# Designing a nanobody against a bacterial DUF7336 protein

The target is a bacterial protein containing a DUF7336 domain. The site spans several strands, their neighbouring loops and a small piece of helix, mixing hydrophobic and acidic side chains.

Target sequence: MNTVFLLHHVHEFDDGHEDVKLIGVFSTEAFARAAQQKVADLPGFRERPAGFSIDEHQVDDHIGWLEGYVTIQQVGE

Starting nanobody: QVQLQESGGGLVQPGGSLRLSCAASGRHFSLFSMGWFRQAPGKGREFVASIRGIGQTTDYTDSVKGRFTISRDNAKNTMYLQMNNLKPEDTATYYCARSRIIGRLDSEEDVGHWGQGTQVTVSS

A model of the two together, with the target as the first chain:
Amino acid sequence: MNTVFLLHHVHEFDDGHEDVKLIGVFSTEAFARAAQQKVADLPGFRERPAGFSIDEHQVDDHIGWLEGYVTIQQVGE
Amino acid sequence: QVQLQESGGGLVQPGGSLRLSCAASGRHFSLFSMGWFRQAPGKGREFVASIRGIGQTTDYTDSVKGRFTISRDNAKNTMYLQMNNLKPEDTATYYCARSRIIGRLDSEEDVGHWGQGTQVTVSS
Repeated sequence: MNTVFLLHHVHEFDDGHEDVKLIGVFSTEAFARAAQQKVADLPGFRERPAGFSIDEHQVDDHIGWLEGYVTIQQVGE
Repeated sequence: QVQLQESGGGLVQPGGSLRLSCAASGRHFSLFSMGWFRQAPGKGREFVASIRGIGQTTDYTDSVKGRFTISRDNAKNTMYLQMNNLKPEDTATYYCARSRIIGRLDSEEDVGHWGQGTQVTVSS
């Protein structure tokens, strides 16, 4: 089976905006958890320990954005 | 700040169909998981369906498998629930939910943001 584990971190700030980081991609959940432990006490991450997530994905299974996207240019609307 | 707005609820006869929509504001819609929960009067809120942002893997509670389909359109920041072959036991307030983190959205604990709910009533 061709699966990988993605380690992300979400930091929600007081004004409601969110910062999302992809920390790494790993062959096993155990490697992802070890990587989480390596960074958990670093600045930023230690203030939001609940922001970590490990998410399993099957390689080559999905193509996102099949609808494409539209760039909306903001003019004096 | 993330806001969620449901629409598409209503009154329908058994065997009928409805399509719920959830418009989301905020950045990073394409990365976060979205889902639907429902609450019948006098009962707890239960998981119905979810769709992940990355990989767009779907999951459903057993009682709706084969009848409900969750989908998302990342270009429109919108998630949908197509509900077919509706039954009286599907009657509930349906809530749009966005995950707090990337990935898991299986229970209320995983929810970071809720909509206000839309009523679905299945009655002859």

Every structure and binding outcome here comes from computation, not measurement. Numbering is sequential along each chain rather than by an antibody scheme. Replacements are always in the nanobody, and each candidate is built from and compared with the incumbent, the best design so far.

## 1. F32I/R98V/R100G

In CDR1, F32 packs against target V10 and V20. In CDR3, R98 forms a salt bridge with target E18, and R100 hydrogen-bonds to the target backbone at A50. How do these replacements change predicted binding?

They erode it severely, and the model cannot place the candidate reliably. Removing an aromatic ring and two polar anchors together probably leaves too little to hold it.

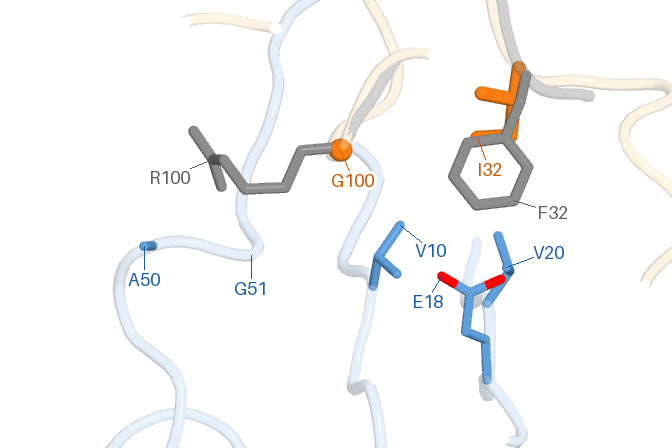
F32I and R100G overlaid on the earlier pose near target V10, E18, V20 and A50, with old side chains gray, new ones orange and target residues blue. Each close-up shows one of several predicted models, with close polar atoms joined by dashes; the description keeps to bonds found in a majority of the models.

## 2. S30D/I54L/G103A

S30 in CDR1 rests on target W65. I54 in CDR2 packs against target L6 and H57, with a backbone hydrogen bond to the latter, while G103 in CDR3 grazes target D55. Does this set improve predicted binding, or is it a liability?

It improves it, and the candidate becomes the incumbent. D30 and A103 keep their predecessors' contacts, but L54 now packs on target G64 and makes its backbone bond to target H62. The nanobody's R52 gains a hydrogen bond to the target's E56 backbone, and its A75 meets target Y69. Its H28 loses a bond to the target's E18 backbone, D73 leaves target E67, and I102 leaves target V20.

Repositioning CDR2 may help, as may easing the acidic D73 away from an acidic target residue, but no single replacement can take the credit.

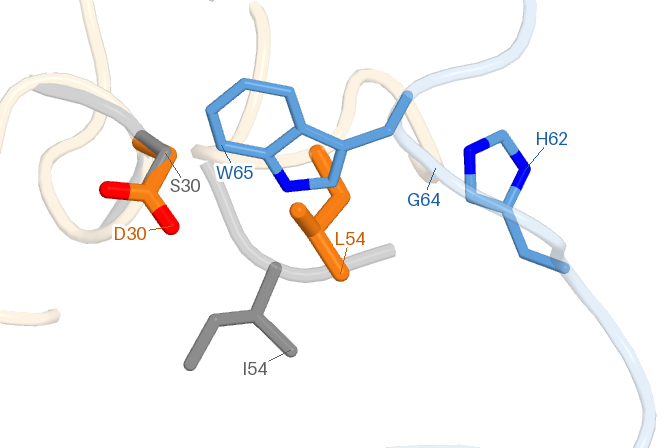
I54L and S30D beside target H62, G64 and W65, with the old binder overlaid on the new pose.

## 3. L54N/I101F

L54 sits against target H62 and G64, and I101 in CDR3 packs on target G51 and S53. Is the target predicted to be held more firmly with asparagine and phenylalanine here?

No, far less firmly, and no dependable pose emerges. Asparagine gives up hydrophobic packing, while a rigid ring may fit poorly against the target's backbone.

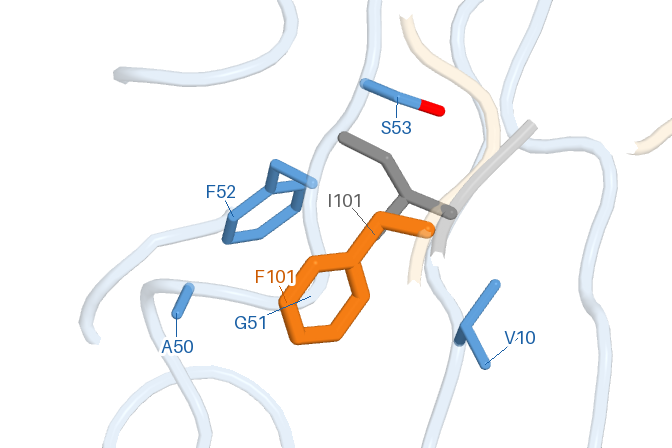
I101F near target V10, G51 and S53.

## 4. D30E/R98K/R104Y

D30 touches target W65, R98 pairs with target E18, and R104 in CDR3 only brushes target D55. Which is predicted to bind more tightly, candidate or incumbent?

The incumbent. E30 and K98 preserve the old contacts, while Y104 finds no lasting partner. The nanobody's F32, I102 and H113 gain contacts with target E18, V20 and E12 respectively, and its Q1 leaves target G16. These changes do not readily explain the decline, though losing a positive charge near target D55 might contribute.

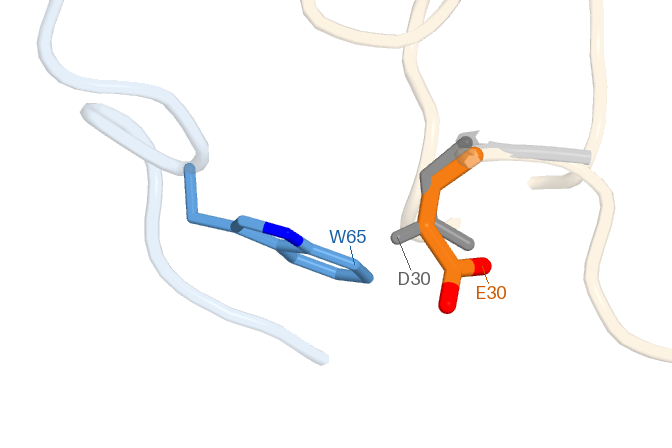
D30E beside target W65.

## 5. H28Y/R100K/D106R

H28 in CDR1 packs on target V20, R100 bonds to the target's A50 backbone, and D106 in CDR3 has no persistent contact. Is this candidate a predicted improvement?

No, it is a large step backward. Y28 reaches target E18 as well as V20, and R106 stays unengaged. K100 loses the hydrogen bond and merely skims target V10, while the nanobody's framework residues N74 and A75 leave target W65 and Y69. Lysine keeps the charge but may lack the reach and bonding geometry of arginine.

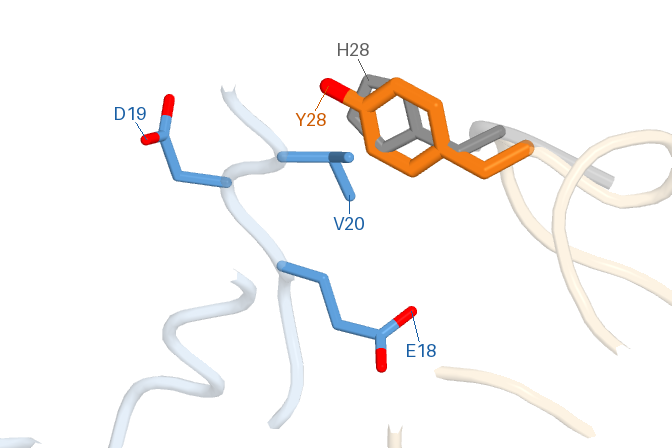
H28Y near target E18, D19 and V20.

## 6. R52K/I101L

R52 in CDR2 forms a salt bridge with target D55 and bonds to the target's E56 backbone. I101 lies on target G51 and S53. What is the predicted effect of these two conservative replacements?

It is favourable, and this candidate is carried forward. K52 keeps both polar interactions, and L101 adds target V10 to its contacts. Leucine branches farther from the backbone than isoleucine, which may let it reach the valine, although a contribution from K52 cannot be excluded.

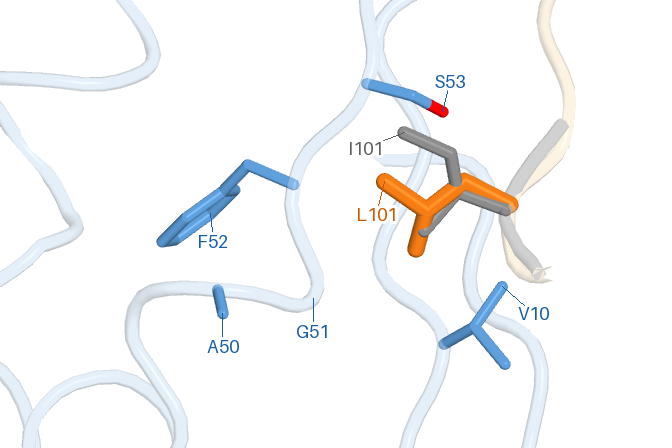
I101L among target V10, G51 and S53.

## 7. L101Y/H113Y

L101 now touches target V10, G51 and S53, while H113 in CDR3 grazes target E12 and E18. What do two tyrosines do to predicted binding?

They weaken it sharply, leaving no trustworthy pose. As with phenylalanine earlier, a ring at 101 may be the wrong shape, though neither ring is tested alone.

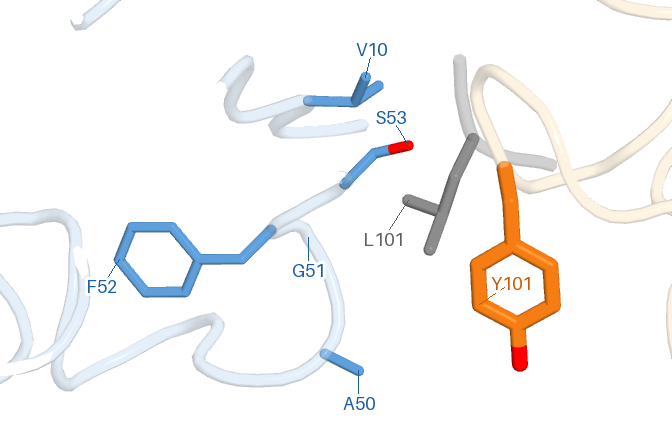
L101Y near target V10, G51 and S53.

## 8. D30E/L101R

D30 leans on target W65, and L101 spans target V10, G51 and S53. Are these longer side chains a predicted help or a liability?

They are a liability. E30 keeps its contact. R101 stays on target S53 and bonds to the target's F52 backbone, but gives up target V10 and G51. The nanobody's L54 and R100 lose their hydrogen bonds, while its Q56 gains one to target H62 and I102 regains target V20. The new interactions apparently fail to repay those lost.

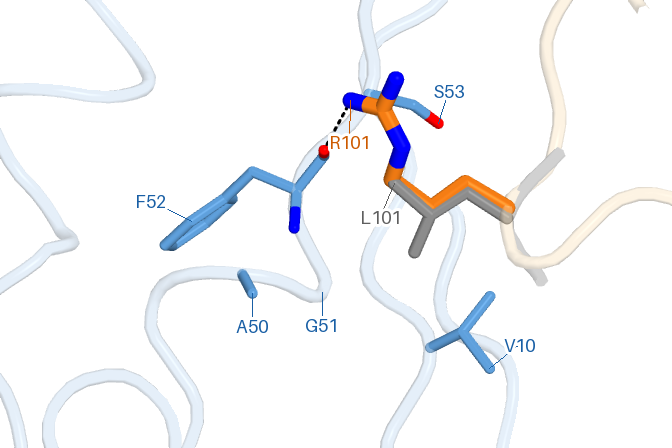
L101R near target V10, F52 and S53.

## 9. F32K/L101T

F32 covers target V10 and V20, and L101 also reaches that V10. Would lysine and threonine be expected to grip the target more firmly?

No, much less firmly, and the pose becomes uncertain. A charged residue and a short polar one are probably poor substitutes against exposed valines.

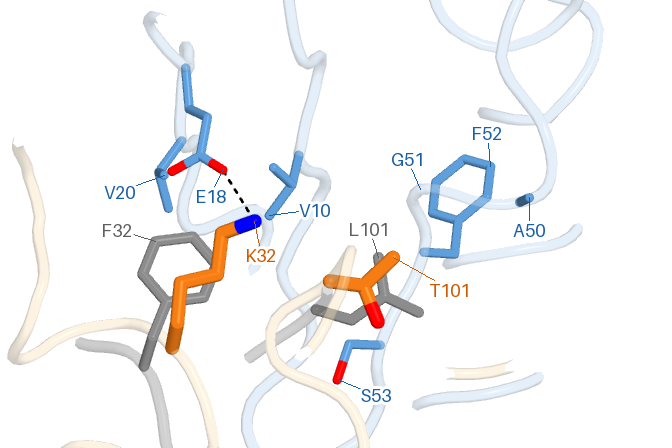
L101T and F32K around target V10, V20, G51 and S53.

## 10. K52R/L54N/R100P

K52 engages target D55 and E56, L54 meets target H62 and G64, and R100 bonds to target A50. Which design does the model expect to bind more tightly?

The incumbent, by a wide margin, as the candidate has no reliable placement. Arginine at 52 makes the same contacts as lysine in earlier designs, so suspicion falls on the polar N54 and on P100, which cannot donate a hydrogen bond and constrains CDR3.

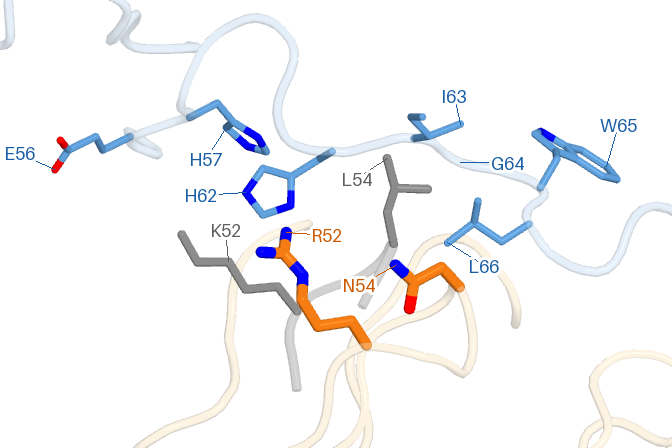
L54N and K52R near target E56, H62 and G64.

## 11. R100K/L101R

R100 bonds to the target's A50 backbone, and neighbouring L101 packs on target V10, G51 and S53. Does this pair improve on the incumbent's predicted binding?

No, it is a step backward. R101 takes over the bond to target A50 and keeps target G51 and S53, but loses target V10, which K100 only brushes. The lost hydrophobic contact is a plausible cost.

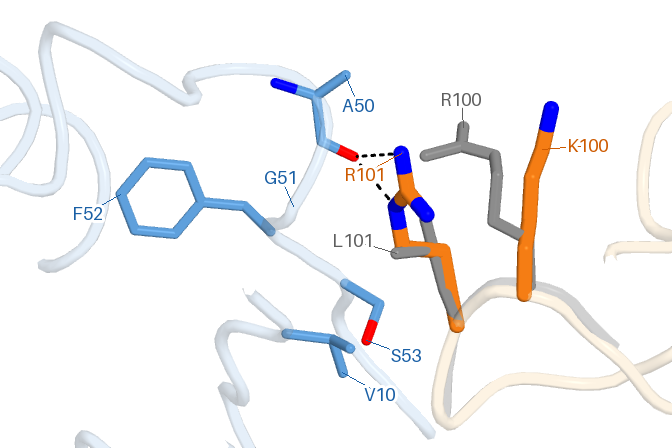
L101R and R100K near target V10, A50, G51 and S53.

## 12. K52S/L54N/L101K

K52 pairs with target D55, L54 packs on target G64, and L101 reaches target V10. How would you characterise the predicted effect of replacing all three?

It is strongly unfavourable, with no settled pose. Serine cannot form the salt bridge, and both leucines turn polar, so CDR2 and CDR3 probably loosen together.

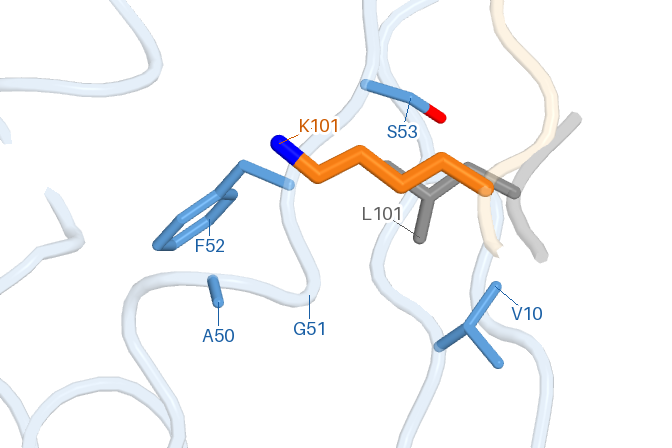
L101K near target V10, G51 and S53.

## 13. L31M/F32P/R98S

L31 in CDR1 and F32 both touch target V20, F32 also covers target V10, and R98 pairs with target E18. How does predicted binding respond?

It erodes badly, and the model finds no convincing arrangement. Methionine is a mild change, but proline removes the ring and may distort CDR1, while serine removes the charge.

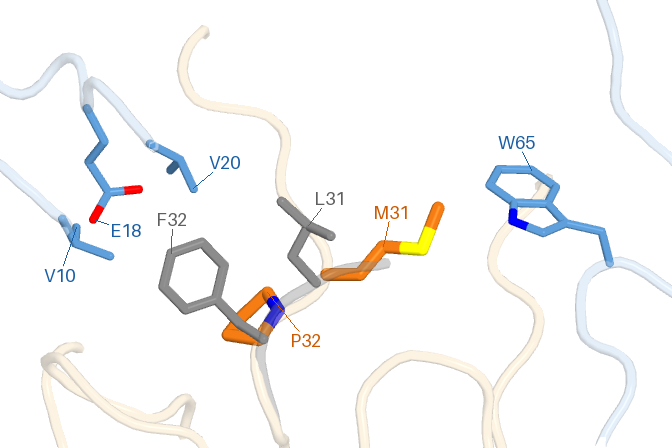
F32P and L31M overlaid on the earlier pose near target V10, V20 and W65.

## 14. R100P/I102L

R100 bonds to target A50. I102 in CDR3 packs on target H8 and V10, and its backbone hydrogen-bonds to target S53. Is this pair a predicted gain or a liability?

It is a serious liability, and no credible pose remains. Proline may disrupt the stretch of CDR3 lying against the target's strand, so leucine at 102 cannot be judged separately.

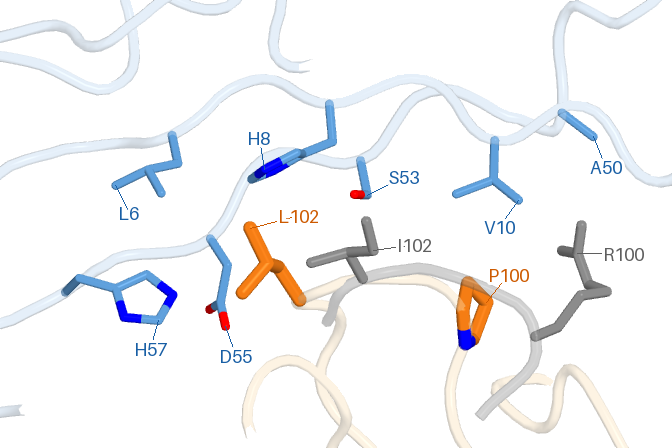
I102L and R100P near target H8, V10, A50 and S53.

## 15. D30G/L101I/I102V

D30 rests on target W65. L101 and I102 both touch target V10, and each also meets target S53. Is the target predicted to be bound more firmly after these replacements?

No, far less firmly. G30 has no stable contact. I101 keeps target G51 and S53, and V102 keeps target H8 and the backbone bond, but both lose target V10. This suggests that hydrophobic character is not enough without reach.

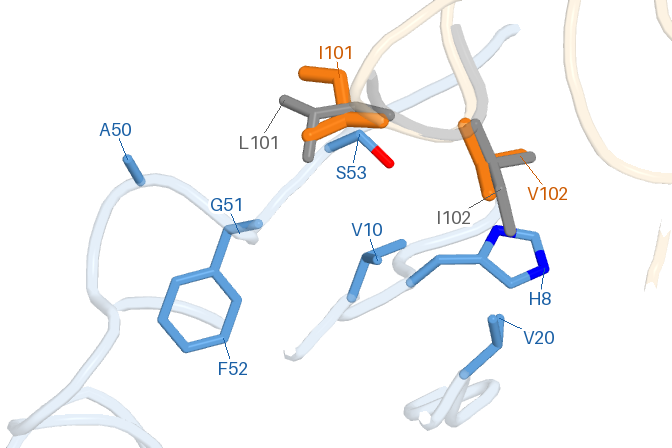
L101I and I102V near target H8, V10, G51 and S53.

## 16. Q56I/L101N/R104Q

Q56 in CDR2 packs on target H62, L101 covers target V10, G51 and S53, and R104 skims target D55. Which is the tighter predicted binder, candidate or incumbent?

The incumbent, by far, and the candidate's position is unresolved. The short, polar N101 probably packs poorly, though either other replacement could contribute.

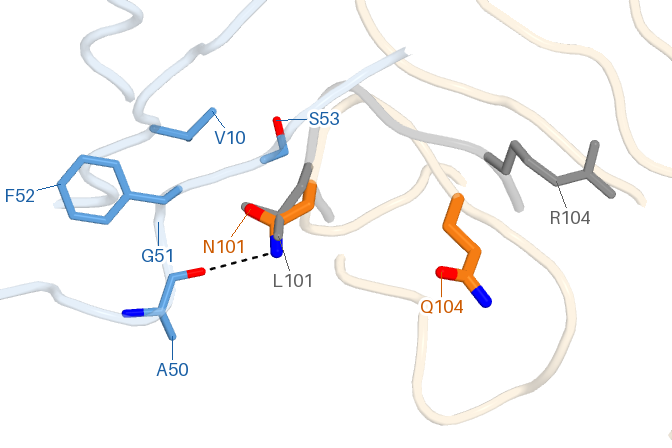
L101N and R104Q, shown with target V10, G51 and S53.

## 17. L54A/R98K/R100Y

L54 lies against target H62 and G64, while R98 and R100 engage target E18 and A50 respectively. Is this set an improvement in predicted binding?

No, it is a major setback, without a dependable pose. K98 keeps the salt bridge in candidate 4, so reduced packing at 54 and the loss of arginine at 100 are likelier causes.

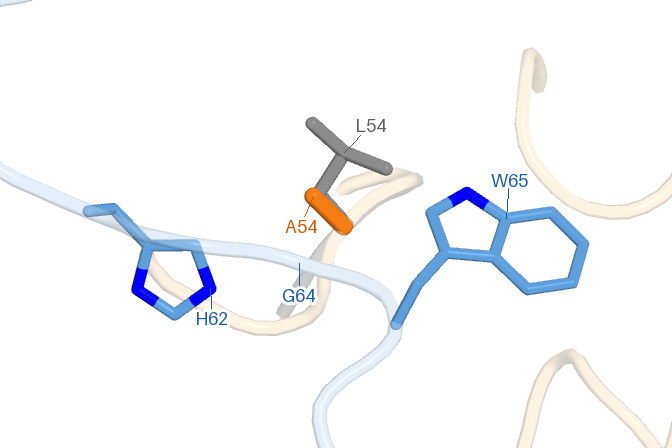
L54A overlaid on the earlier pose beside target H62, G64 and W65.

## 18. H28F/L54N/I102F

H28 touches target V20, L54 packs on target G64, and I102 sits against target H8 and V10. What effect on binding is predicted?

It is very unfavourable, and the model cannot settle on a pose. F102 may crowd the strand surface. Every candidate carrying N54 fares this way, although it always comes with other replacements.

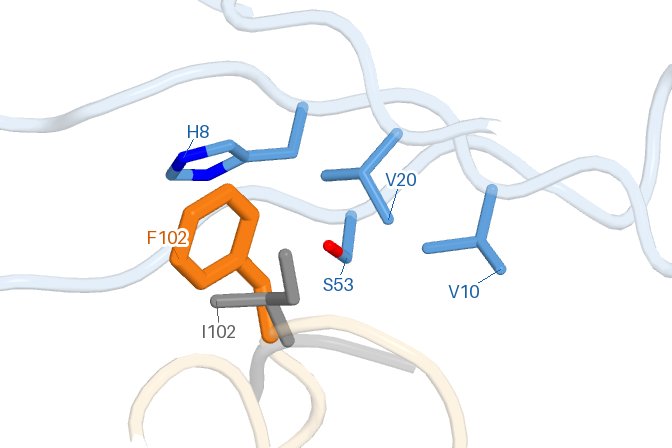
I102F overlaid on the earlier pose near target H8, V10, V20 and S53.

## 19. F32Y/L54Y

F32 packs on target V10 and V20, and L54 contacts target H62 and G64. How do tyrosines here change predicted binding?

They erode it greatly. Y32 hydrogen-bonds to target E18 but leaves both valines, and Y54 shifts to target L6 and H57, losing the backbone bond to target H62. The nanobody's Q56 bonds to that histidine, and its I102 regains target V20. The new contacts seem a poor exchange for those surrendered.

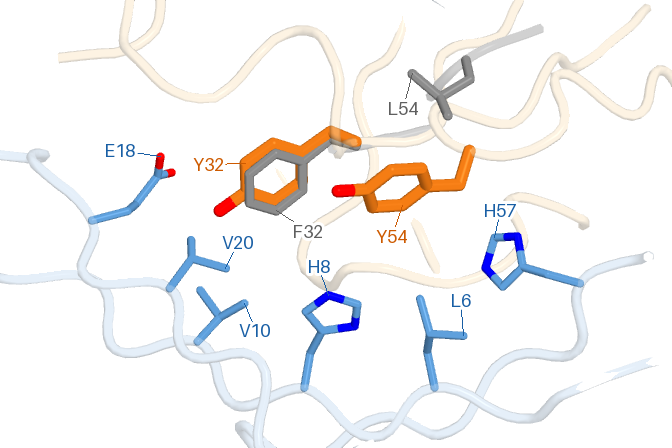
L54Y and F32Y near target L6, V10, E18, V20 and H57, with the old binder overlaid on the new pose.

## The resulting design

The best design is candidate 6, carrying S30D/R52K/I54L/I101L/G103A. It is predicted to bind better than the starting nanobody, with moderate confidence in the modelled interface.

Final sequence: QVQLQESGGGLVQPGGSLRLSCAASGRHFDLFSMGWFRQAPGKGREFVASIKGLGQTTDYTDSVKGRFTISRDNAKNTMYLQMNNLKPEDTATYYCARSRLIARLDSEEDVGHWGQGTQVTVSS

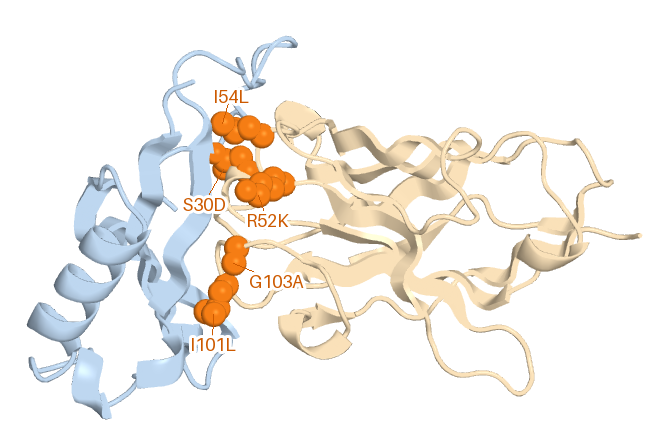
The whole final complex, with the target pale blue, the nanobody pale orange and side chains that differ from the start as orange spheres.

## What this target wants

The predictions favor hydrophobic cover for target V10 and V20, supplied by the nanobody's L31, F32, L101 and I102, with H28 alongside. Leucine at 101 and isoleucine at 102 reach target V10, and the backbone of 102 bonds to target S53. On the target's loop, the preferred design sets L54 and Q56 against target H62 and G64, and D30 and N74 against target W65.

Around that packing, the predictions favor positive side chains at nanobody positions 52 and 98, facing target D55 and E18, and arginine at 100 for the target's A50 backbone.

Because replacements always come in groups, individual preferences remain inferences. Still, the predictions argue against proline at nanobody positions 32 and 100, aromatic or polar residues at 54 and 101, a smaller or bulkier residue at 102, and trading away contact with the target's valines for a new hydrogen bond.